# Reading an antibody's interface with a bacterial helicase

The starting design is an antibody Fv whose heavy chain (HC) supplies most of the contact with a helicase from Bacilli, while the light chain (LC) touches a neighbouring loop. Every structure and outcome here is a computed prediction, plausible but never checked by measurement.

Target: MGFLNGLLGNASETDVKELEKELSSIIGSNERIELAYKLVRDLIVFTDLRLIFVDKQGLTGKKVEYMSVPYKSISRFSIETAGHFDLDAELKIWISGAELPAISKQFKKDNSIYDVQKALASYVAKA

Starting design: VH: EVQLVESGGGLVQPGGSLRLSCAASGFRIEFRAIHWVRQAPGKGLEWVAYIDADSGDTYYADSVKGRFTISADTSKNTAYLQMNSLRAEDTAVYYCARELYIITGDGFAYWGQGTLVTVSS VL: DIQMTQSPSSLSASVGDRVTITCRASQSISNYLAWYQQKPGKAPKLLIYSASSLQSGVPSRFSGSRSGTDFTLTISSLQPEDFATYYCQQDYSLPYTFGQGTKVEIK

Here is the predicted structure of the unmutated complex.
């Protein structure tokens, strides 16, 4: 297995391989993880088929939600920043027919939101 | 291969300071919390502190709170434990450790070899 | 904080014996309990995570179980290399806490 299609996000190739093992019950046999981005408590995982949000929940962080969003179901997305101030940014993603965002995620001030938005644009455009 | 290597231990007088390092290889510390666990000579294990290097979240055992500071440098893939106002009861082998899984964490699957801190006059 | 009470503090057993070590949590921790083996001068080694899951590379003679807040590590047939100190640890909530340890001596 190579990294020939690999934009790895902020995850290393080794981290992606370990993540594939952890998600083996979720990821299909013909599905591959291509990018992964760590947020504060969450992961955003791009596969060749879908976007997966891994959300650690509860006070202990031991309860985990896996939300799958097929790229074809994404109708629009936005990023929001505070201009020139050093504030956190927010990514919102809508699915077809929904008035409210299906996903709303905060990002650190490290510009990772722009990398995620570019990746998202690429995958949604190809769907 | 996942590896953790502690360094920076030594002999220090009470009230002194010491900085420990935990150099990680084979994984990115942005994706894993790094923990410090210590063991006084002939005694059991005591959890000390943790850092999530990506979020900056930290947590400390009450026995070290206000005296120890955990930090990370993701460009060096290294975590640090700054120990101030050291006491005799801080004498221990200090280990850094990483959890098994990225998402669920679980037990500490990876440990360094430990570094000895001796606090004595 | 969650206290982990481990028993016995030490035991002596012969090669081939079935050995049982128990650990009790001061409150519910679900299945968030790990077992470690530590030999003198070495870092701890993870044996069991999530109360009953066997870590990769650990011999199948080791097993873990849970009944409410009581947790058990079992060594089905003690081997000479199992001479060590064993610790339980909750990873349910911070601060994580360890049991006091059980020293296993081979007769």
């Amino acid at each position: 297995m190579g990294f020939l299609n690999g934009l790895l996000g902020n995850a290393s190739e080794t981290d992606v391989k370990e993540l594939e093992k952890e998600l083996s019950s979720i990821i299909g046999s013909n599905e591959r993880i291509e990018l992964a981005y760590k947020l504060v408590r969450d992961l955003i995982v791009f596969t060749d088929l879908r976007l997966i949000f891994v959300d650690k929940q509860g006070l202990t962080g031991k309860k985990v939600e896996y939300m799958s969003v097929p790229y074809k179901s994404i109708s629009r997305f936005s990023i929001e920043t505070a201009g020139h101030f050093d504030l956190d940014a927010e990514l919102k993603i809508w699915i077809s027919g929904a008035e409210l965002p299906a996903i709303s995620k905060q990002f650190k001030k490290d510009n990772s939101i722009y990398d995620v938005q570019k990746a998202l644009a690429s995958y949604v455009a190809k769907a | 291969e996942v590896q953790l290597v502690e360094s920076g231990g030594g002999l220090v007088q009470p009230g002194g300071s010491l900085r420990l390092s935990c150099a990680a290889s084979g994984f990115r510390i942005e994706f894993r919390a790094i923990h410090w666990v210590r063991q006084a000579p002939g005694k059991g294990l005591e959890w000390v502190a943790y850092i999530d290097a990506d979020s900056g979240d930290t947590y400390y055992a009450d026995s070290v709170k206000g005296r120890f500071t955990i930090s990370a440098d993701t460009s060096k893939n290294t975590a640090y434990l700054q120990m101030n106002s050291l006491r005799a009861e801080d004498t221990a082998v200090y280990y850094c450790a990483r959890e098994l899984y990225i998402i669920t964490g679980d037990g500490f699957a990876y440990w360094g070899q430990g570094t000895l801190v001796t606090v004595s006059s | 904080d969650i206290q982990m009470t481990q028993s016995p503090s030490s035991l002596s057993a012969s090669v081939g014996d079935r050995v049982t070590i128990t650990c009790r949590a001061s409150q519910s921790i679900s299945n968030y309990l790990a077992w470690y083996q530590q030999k003198p001068g070495k870092a701890p080694k993870l044996l069991i995570y999530s109360a009953s899951s066997l870590q990769s590379g650990v011999p199948s003679r080791f097993s873990g179980s849970r009944s409410g807040t009581d947790f058990t590590l079992t060594i089905s047939s003690l081997q000479p290399e199992d001479f060590a100190t064993y610790y339980c640890q909750q990873d349910y909530s911070l601060p994580y806490t360890f049991g006091q340890g059980t020293k296993v001596e081979i007769k």

Numbering is sequential along each chain, and residues without HC or LC belong to the target. HC Phe31 lies against Asn10, Ala11, Asp15, Ala36, Lys38 and Leu43. HC Ile103 nestles between a helix (Leu19, Glu22, Leu23) and strands (Leu43, Val54, Val64). Salt bridges reach Asp15, Glu18 and Lys38, and the LC meets Thr60 and Lys62.

Each trial is compared with the reference, the best design so far.

## Trial 1

With threonine in place of HC Phe31 and lysine in place of HC Arg32, would the binder lose grip? Yes, its predicted grip loosens. The lysine keeps the salt bridges to Asp15 and Glu18. The threonine hydrogen-bonds to Asp15 and touches Leu8, but gives up most of the ring's broad packing, which is the likelier cost.

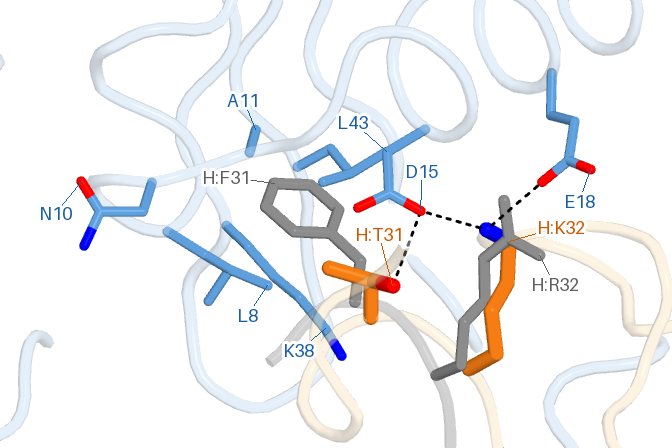
Threonine in place of HC Phe31 and lysine in place of HC Arg32 near Asp15, Glu18 and Lys38, with old side chains gray, new ones orange and target residues blue. Here and below, any dashes link polar atoms that lie close in one sampled model; only those that persist from model to model count as bonds in the text.

## Trial 2

Do leucine in place of HC Ile103 and valine in place of LC Asp91 improve recognition? No, predicted recognition is about the same, and the reference stays. Leucine, branched differently, keeps Leu19, Glu22 and Val54 but loses Leu23, Leu43, Val64 and the backbone bond to Lys56. Valine preserves the backbone bond to Lys62. New contacts from HC Arg28 and HC Asp52 may offset the losses.

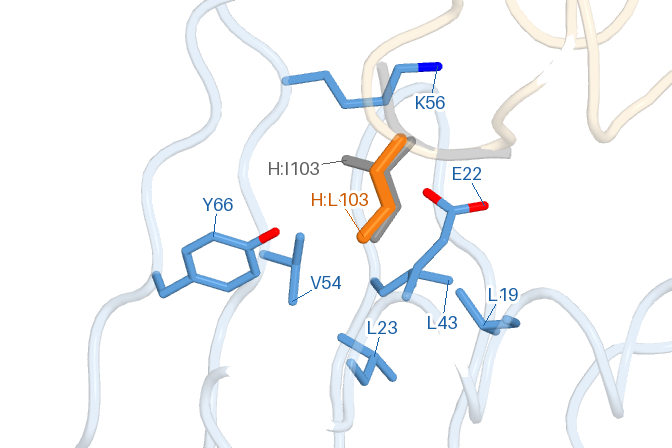
Leucine in place of HC Ile103, among Leu19, Leu23, Leu43 and Val54.

## Trial 3

Would a variant with glutamate in place of HC Arg32 and phenylalanine in place of LC Tyr96 improve on the reference? No, the model predicts a setback. The reversed charge trades Asp15 and Glu18 for Lys38, and the phenylalanine reaches Thr60. The binder shifts and HC Phe31 loses much of its packing, perhaps because the acidic helix repels glutamate.

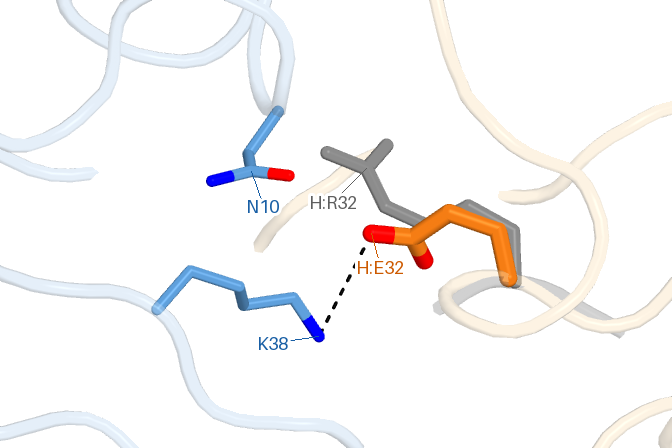
Glutamate in place of HC Arg32 near Asn10 and Lys38, with the old binder laid onto the new pose.

## Trial 4

Do glutamine in place of HC Asp54 and glutamate in place of HC Ile102 disrupt association? No, predicted association is promoted, and this becomes the reference. Glutamine packs against Lys38 and hydrogen-bonds to its backbone, where aspartate only grazed it. Glutamate leaves Leu19 to lie against Lys38 and Leu43, forming salt bridges with Lys38 and Lys56. Closer engagement of Lys38 may help, through either edit.

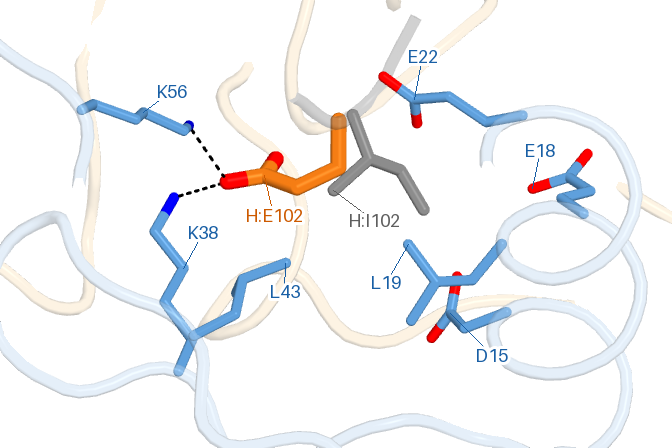
Glutamate in place of HC Ile102, near Leu19, Lys38, Leu43 and Lys56.

## Trial 5

With aspartate in place of HC Gln54 and glutamate in place of LC Gln55, would the binder lose grip? Yes, a looser grip is expected. The shorter aspartate exchanges its Lys38 contacts for a backbone bond to Lys108, and HC Phe31 slips off Ala36 and Leu43. LC position 55 has no lasting contact either way, so the HC edit is the likelier cause.

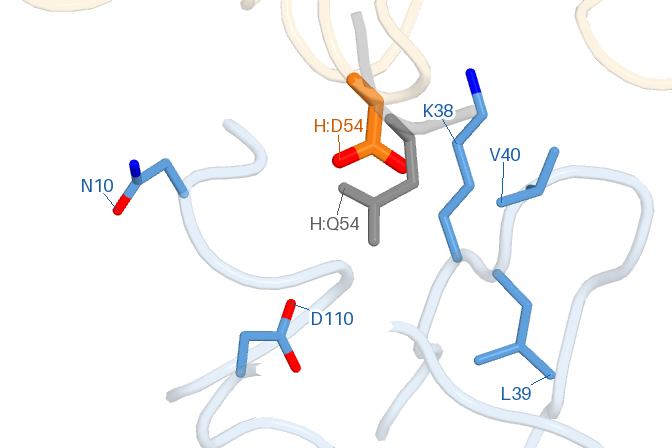
Aspartate in place of HC Gln54, near Lys38, Leu39 and Val40.

## Trial 6

Do asparagine in place of HC Gly26 and aspartate in place of HC Glu102 improve recognition? No, modelled recognition worsens. Asparagine, like glycine, only brushes Ser12 and Thr14. Aspartate keeps both salt bridges but, being a carbon shorter, no longer packs against Lys38 and Leu43, and HC Asp52 loses its bridge to Lys38. Charge alone seems insufficient here.

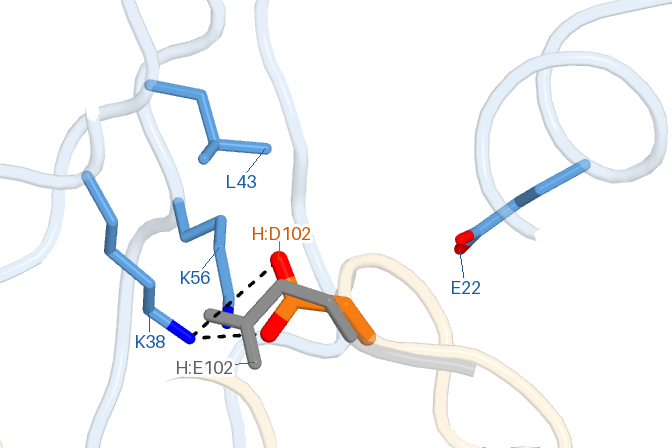
Aspartate in place of HC Glu102, near Lys38, Leu43 and Lys56.

## Trial 7

Would swapping the reference for a variant with leucine in place of HC Phe27 and methionine in place of HC Asp52 be an advance? No, it is a large predicted setback, with no reliable pose from which to read contacts. The phenylalanine only skimmed Ser12 and Asp15, while the aspartate paired with Lys38. Uncharged methionine cannot make that salt bridge, which may contribute.

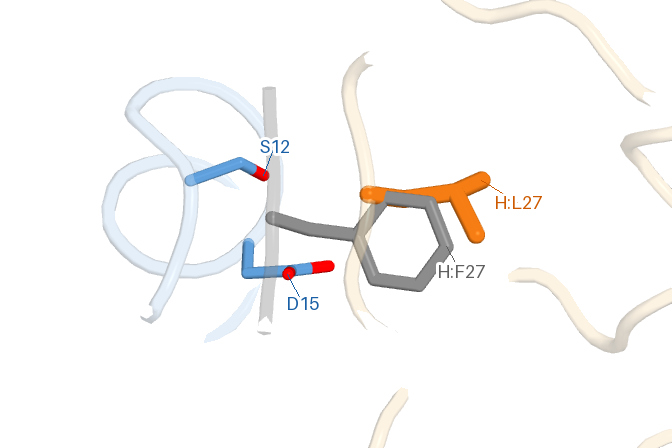
Leucine in place of HC Phe27, with Ser12 and Asp15.

## Trial 8

Do tyrosine in place of HC Phe31 and asparagine in place of HC Ser55 disrupt association? Yes, severely in the prediction, which cannot place the binder with confidence. The serine lay against Val40, and the ring against Ala36, Lys38 and Leu43. Either larger, polar replacement might crowd its site.

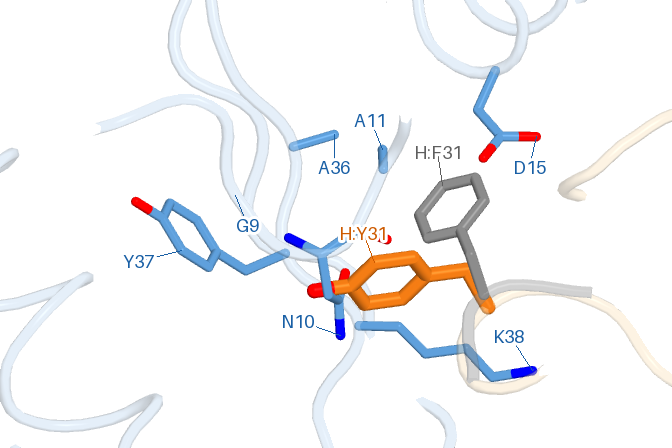
Tyrosine in place of HC Phe31 near Ala11, Ala36 and Lys38, with the variant laid onto the earlier design's pose.

## Trial 9

With serine in place of both HC Glu30 and HC Phe31, would the binder lose grip? Yes, its computed grip loosens sharply, and no trustworthy pose emerges. The glutamate hardly met Lys38, so suspicion falls on the lost ring, whose surface a small polar serine cannot cover.

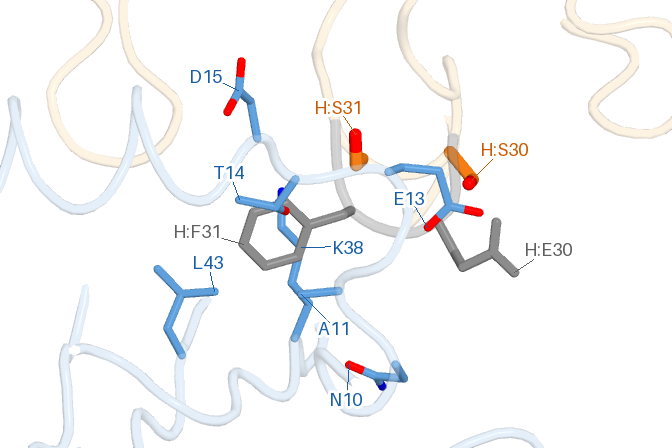
Serine in place of HC Glu30 and HC Phe31, near Ala11, Asp15, Lys38 and Leu43.

## Trial 10

Do tyrosine in place of HC Phe31 and serine in place of HC Thr104 improve recognition? No, predicted recognition is far worse, and the pose is again uncertain. The threonine hydrogen-bonded to Glu22, as serine could in principle. Tyrosine has now fared badly with different partners, suggesting that this site has little tolerance for its hydroxyl.

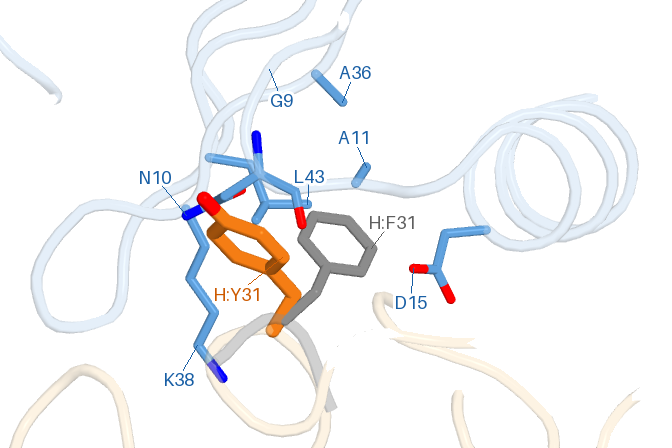
Tyrosine in place of HC Phe31 near Asp15, Ala36 and Leu43, with the variant laid onto the earlier design's pose.

## Trial 11

Would a variant with glutamate in place of HC Asp57 and valine in place of HC Glu102 improve on the reference? Yes, it is a predicted improvement and becomes the new reference. HC position 57 gives up a faint touch on Arg41. Valine drops both salt bridges but still packs against Lys38 and keeps the backbone bond to Glu22, while HC Ile103 regains its bond to Lys56 and HC Gln54 leaves Lys38. Fit may matter more than charge at HC position 102, though the contacts do not fully explain the gain.

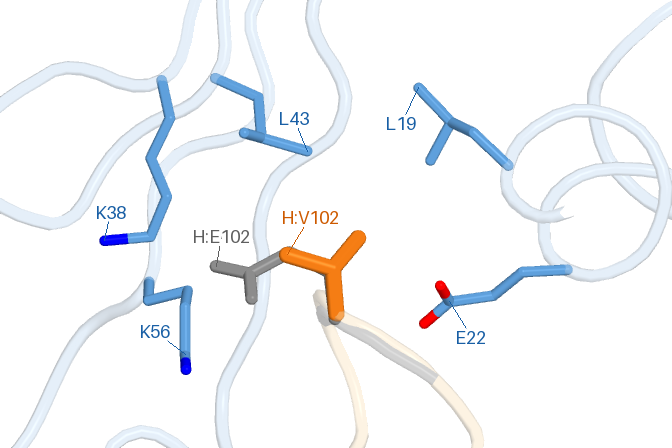
Valine in place of HC Glu102, near Glu22, Lys38 and Lys56.

## Trial 12

Do serine in place of HC Gly26 and tryptophan in place of LC Tyr92 disrupt association? No, the model favors association, and both edits pass into the reference. Serine turns a glancing approach to Ser12 and Thr14 into backbone hydrogen bonds, perhaps by steadying its loop. Tryptophan lets go of Thr60 but stays against Lys62, whose long carbon chain suits a broad ring. Either edit could be responsible.

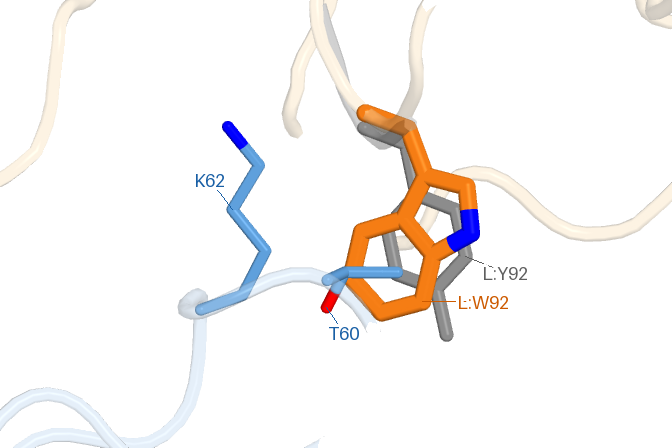
Tryptophan in place of LC Tyr92, beside Thr60 and Lys62.

## Trial 13

With threonine in place of HC Arg28 and alanine in place of LC Ser93, would the binder lose grip? Yes, its grip is predicted to weaken. Threonine keeps the backbone bond to Asp15 but loses the long arginine's packing on Ala11 and Ser12. That probably matters more than the serine's faint contact with Thr60, which also goes.

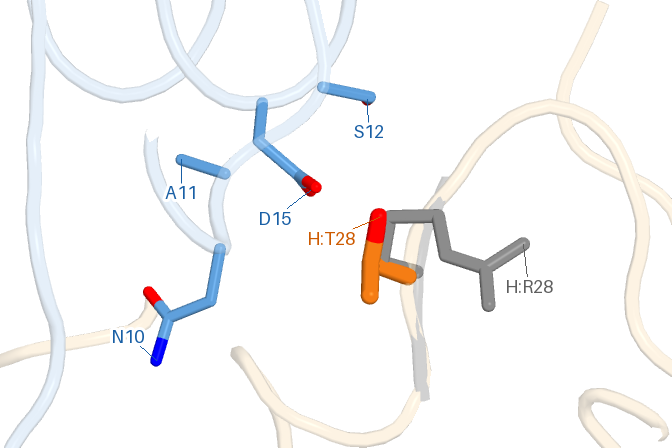
Threonine in place of HC Arg28, near Ala11, Ser12 and Asp15.

## Trial 14

Do serine in place of HC Asp52 and histidine in place of HC Tyr110 improve recognition? No, computed recognition declines. Serine cannot form the salt bridge to Lys38, and the shorter histidine loses the hydrogen bond to Glu18. HC Val102 also moves from Lys38 to Leu43. Any of these losses could contribute.

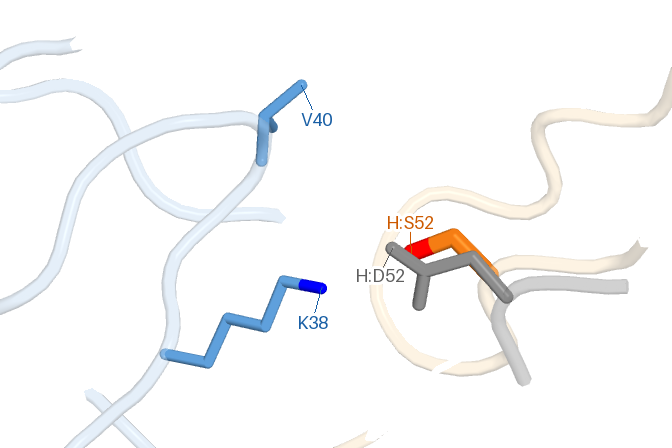
Serine in place of HC Asp52, near Lys38 and Val40.

## Trial 15

Would swapping the reference for a variant with leucine in place of HC Phe27 and asparagine in place of LC Asp91 be an advance? No, a setback is predicted. Leucine packs against Asp15 and asparagine keeps the backbone bond to Lys62, so the contacts offer no clear explanation. This leucine does allow a pose here, hinting that the methionine mattered in trial 7.

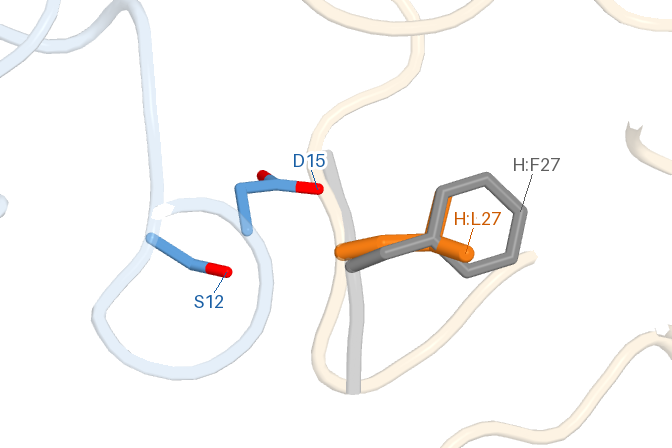
Leucine in place of HC Phe27, beside Ser12 and Asp15.

## What this target wants

The best design comes from trial 12. It is predicted to be far better than the start, with moderate confidence in its interface. It carries HC Ser26, HC Gln54, HC Glu57, HC Val102 and LC Trp92.

Final design: VH: EVQLVESGGGLVQPGGSLRLSCAASSFRIEFRAIHWVRQAPGKGLEWVAYIDAQSGETYYADSVKGRFTISADTSKNTAYLQMNSLRAEDTAVYYCARELYVITGDGFAYWGQGTLVTVSS VL: DIQMTQSPSSLSASVGDRVTITCRASQSISNYLAWYQQKPGKAPKLLIYSASSLQSGVPSRFSGSRSGTDFTLTISSLQPEDFATYYCQQDWSLPYTFGQGTKVEIK

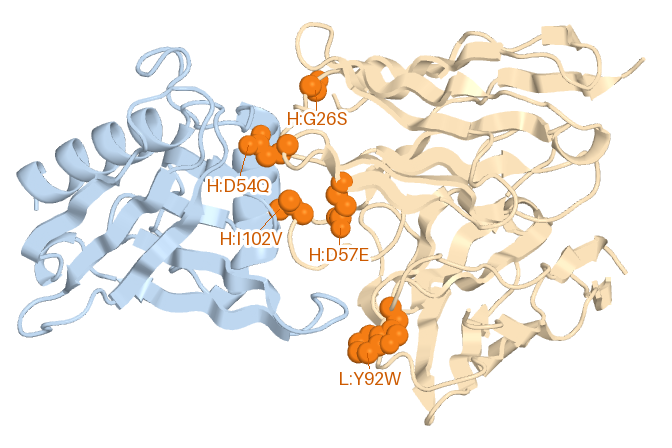
The whole final complex, with the target pale blue, the binder pale orange and side chains that differ from the start as orange spheres.

The predictions favor a nonpolar centre: HC Phe31 across Ala36, Lys38 and Leu43, a branched side chain such as HC Ile103 between helix and strands, and compact HC Val102 against Lys38. Around it they favor complementary polar groups: HC Arg32, HC Arg98 and HC Tyr110 toward Glu18, HC Asp52 toward Lys38, and HC Thr104 toward Glu22.

At the rim, they favor small HC Ser26 and long HC Arg28 beside Ser12, neutral HC Gln54 reaching Asn10 and Asp110, and aromatic LC Trp92 on Lys62.

They disfavor hydroxyl-bearing replacements for HC Phe31, an acid at HC position 32, removing the acid at HC position 52, and salt bridges kept at the expense of packing. Since the edits came in pairs, each single-position preference remains an inference.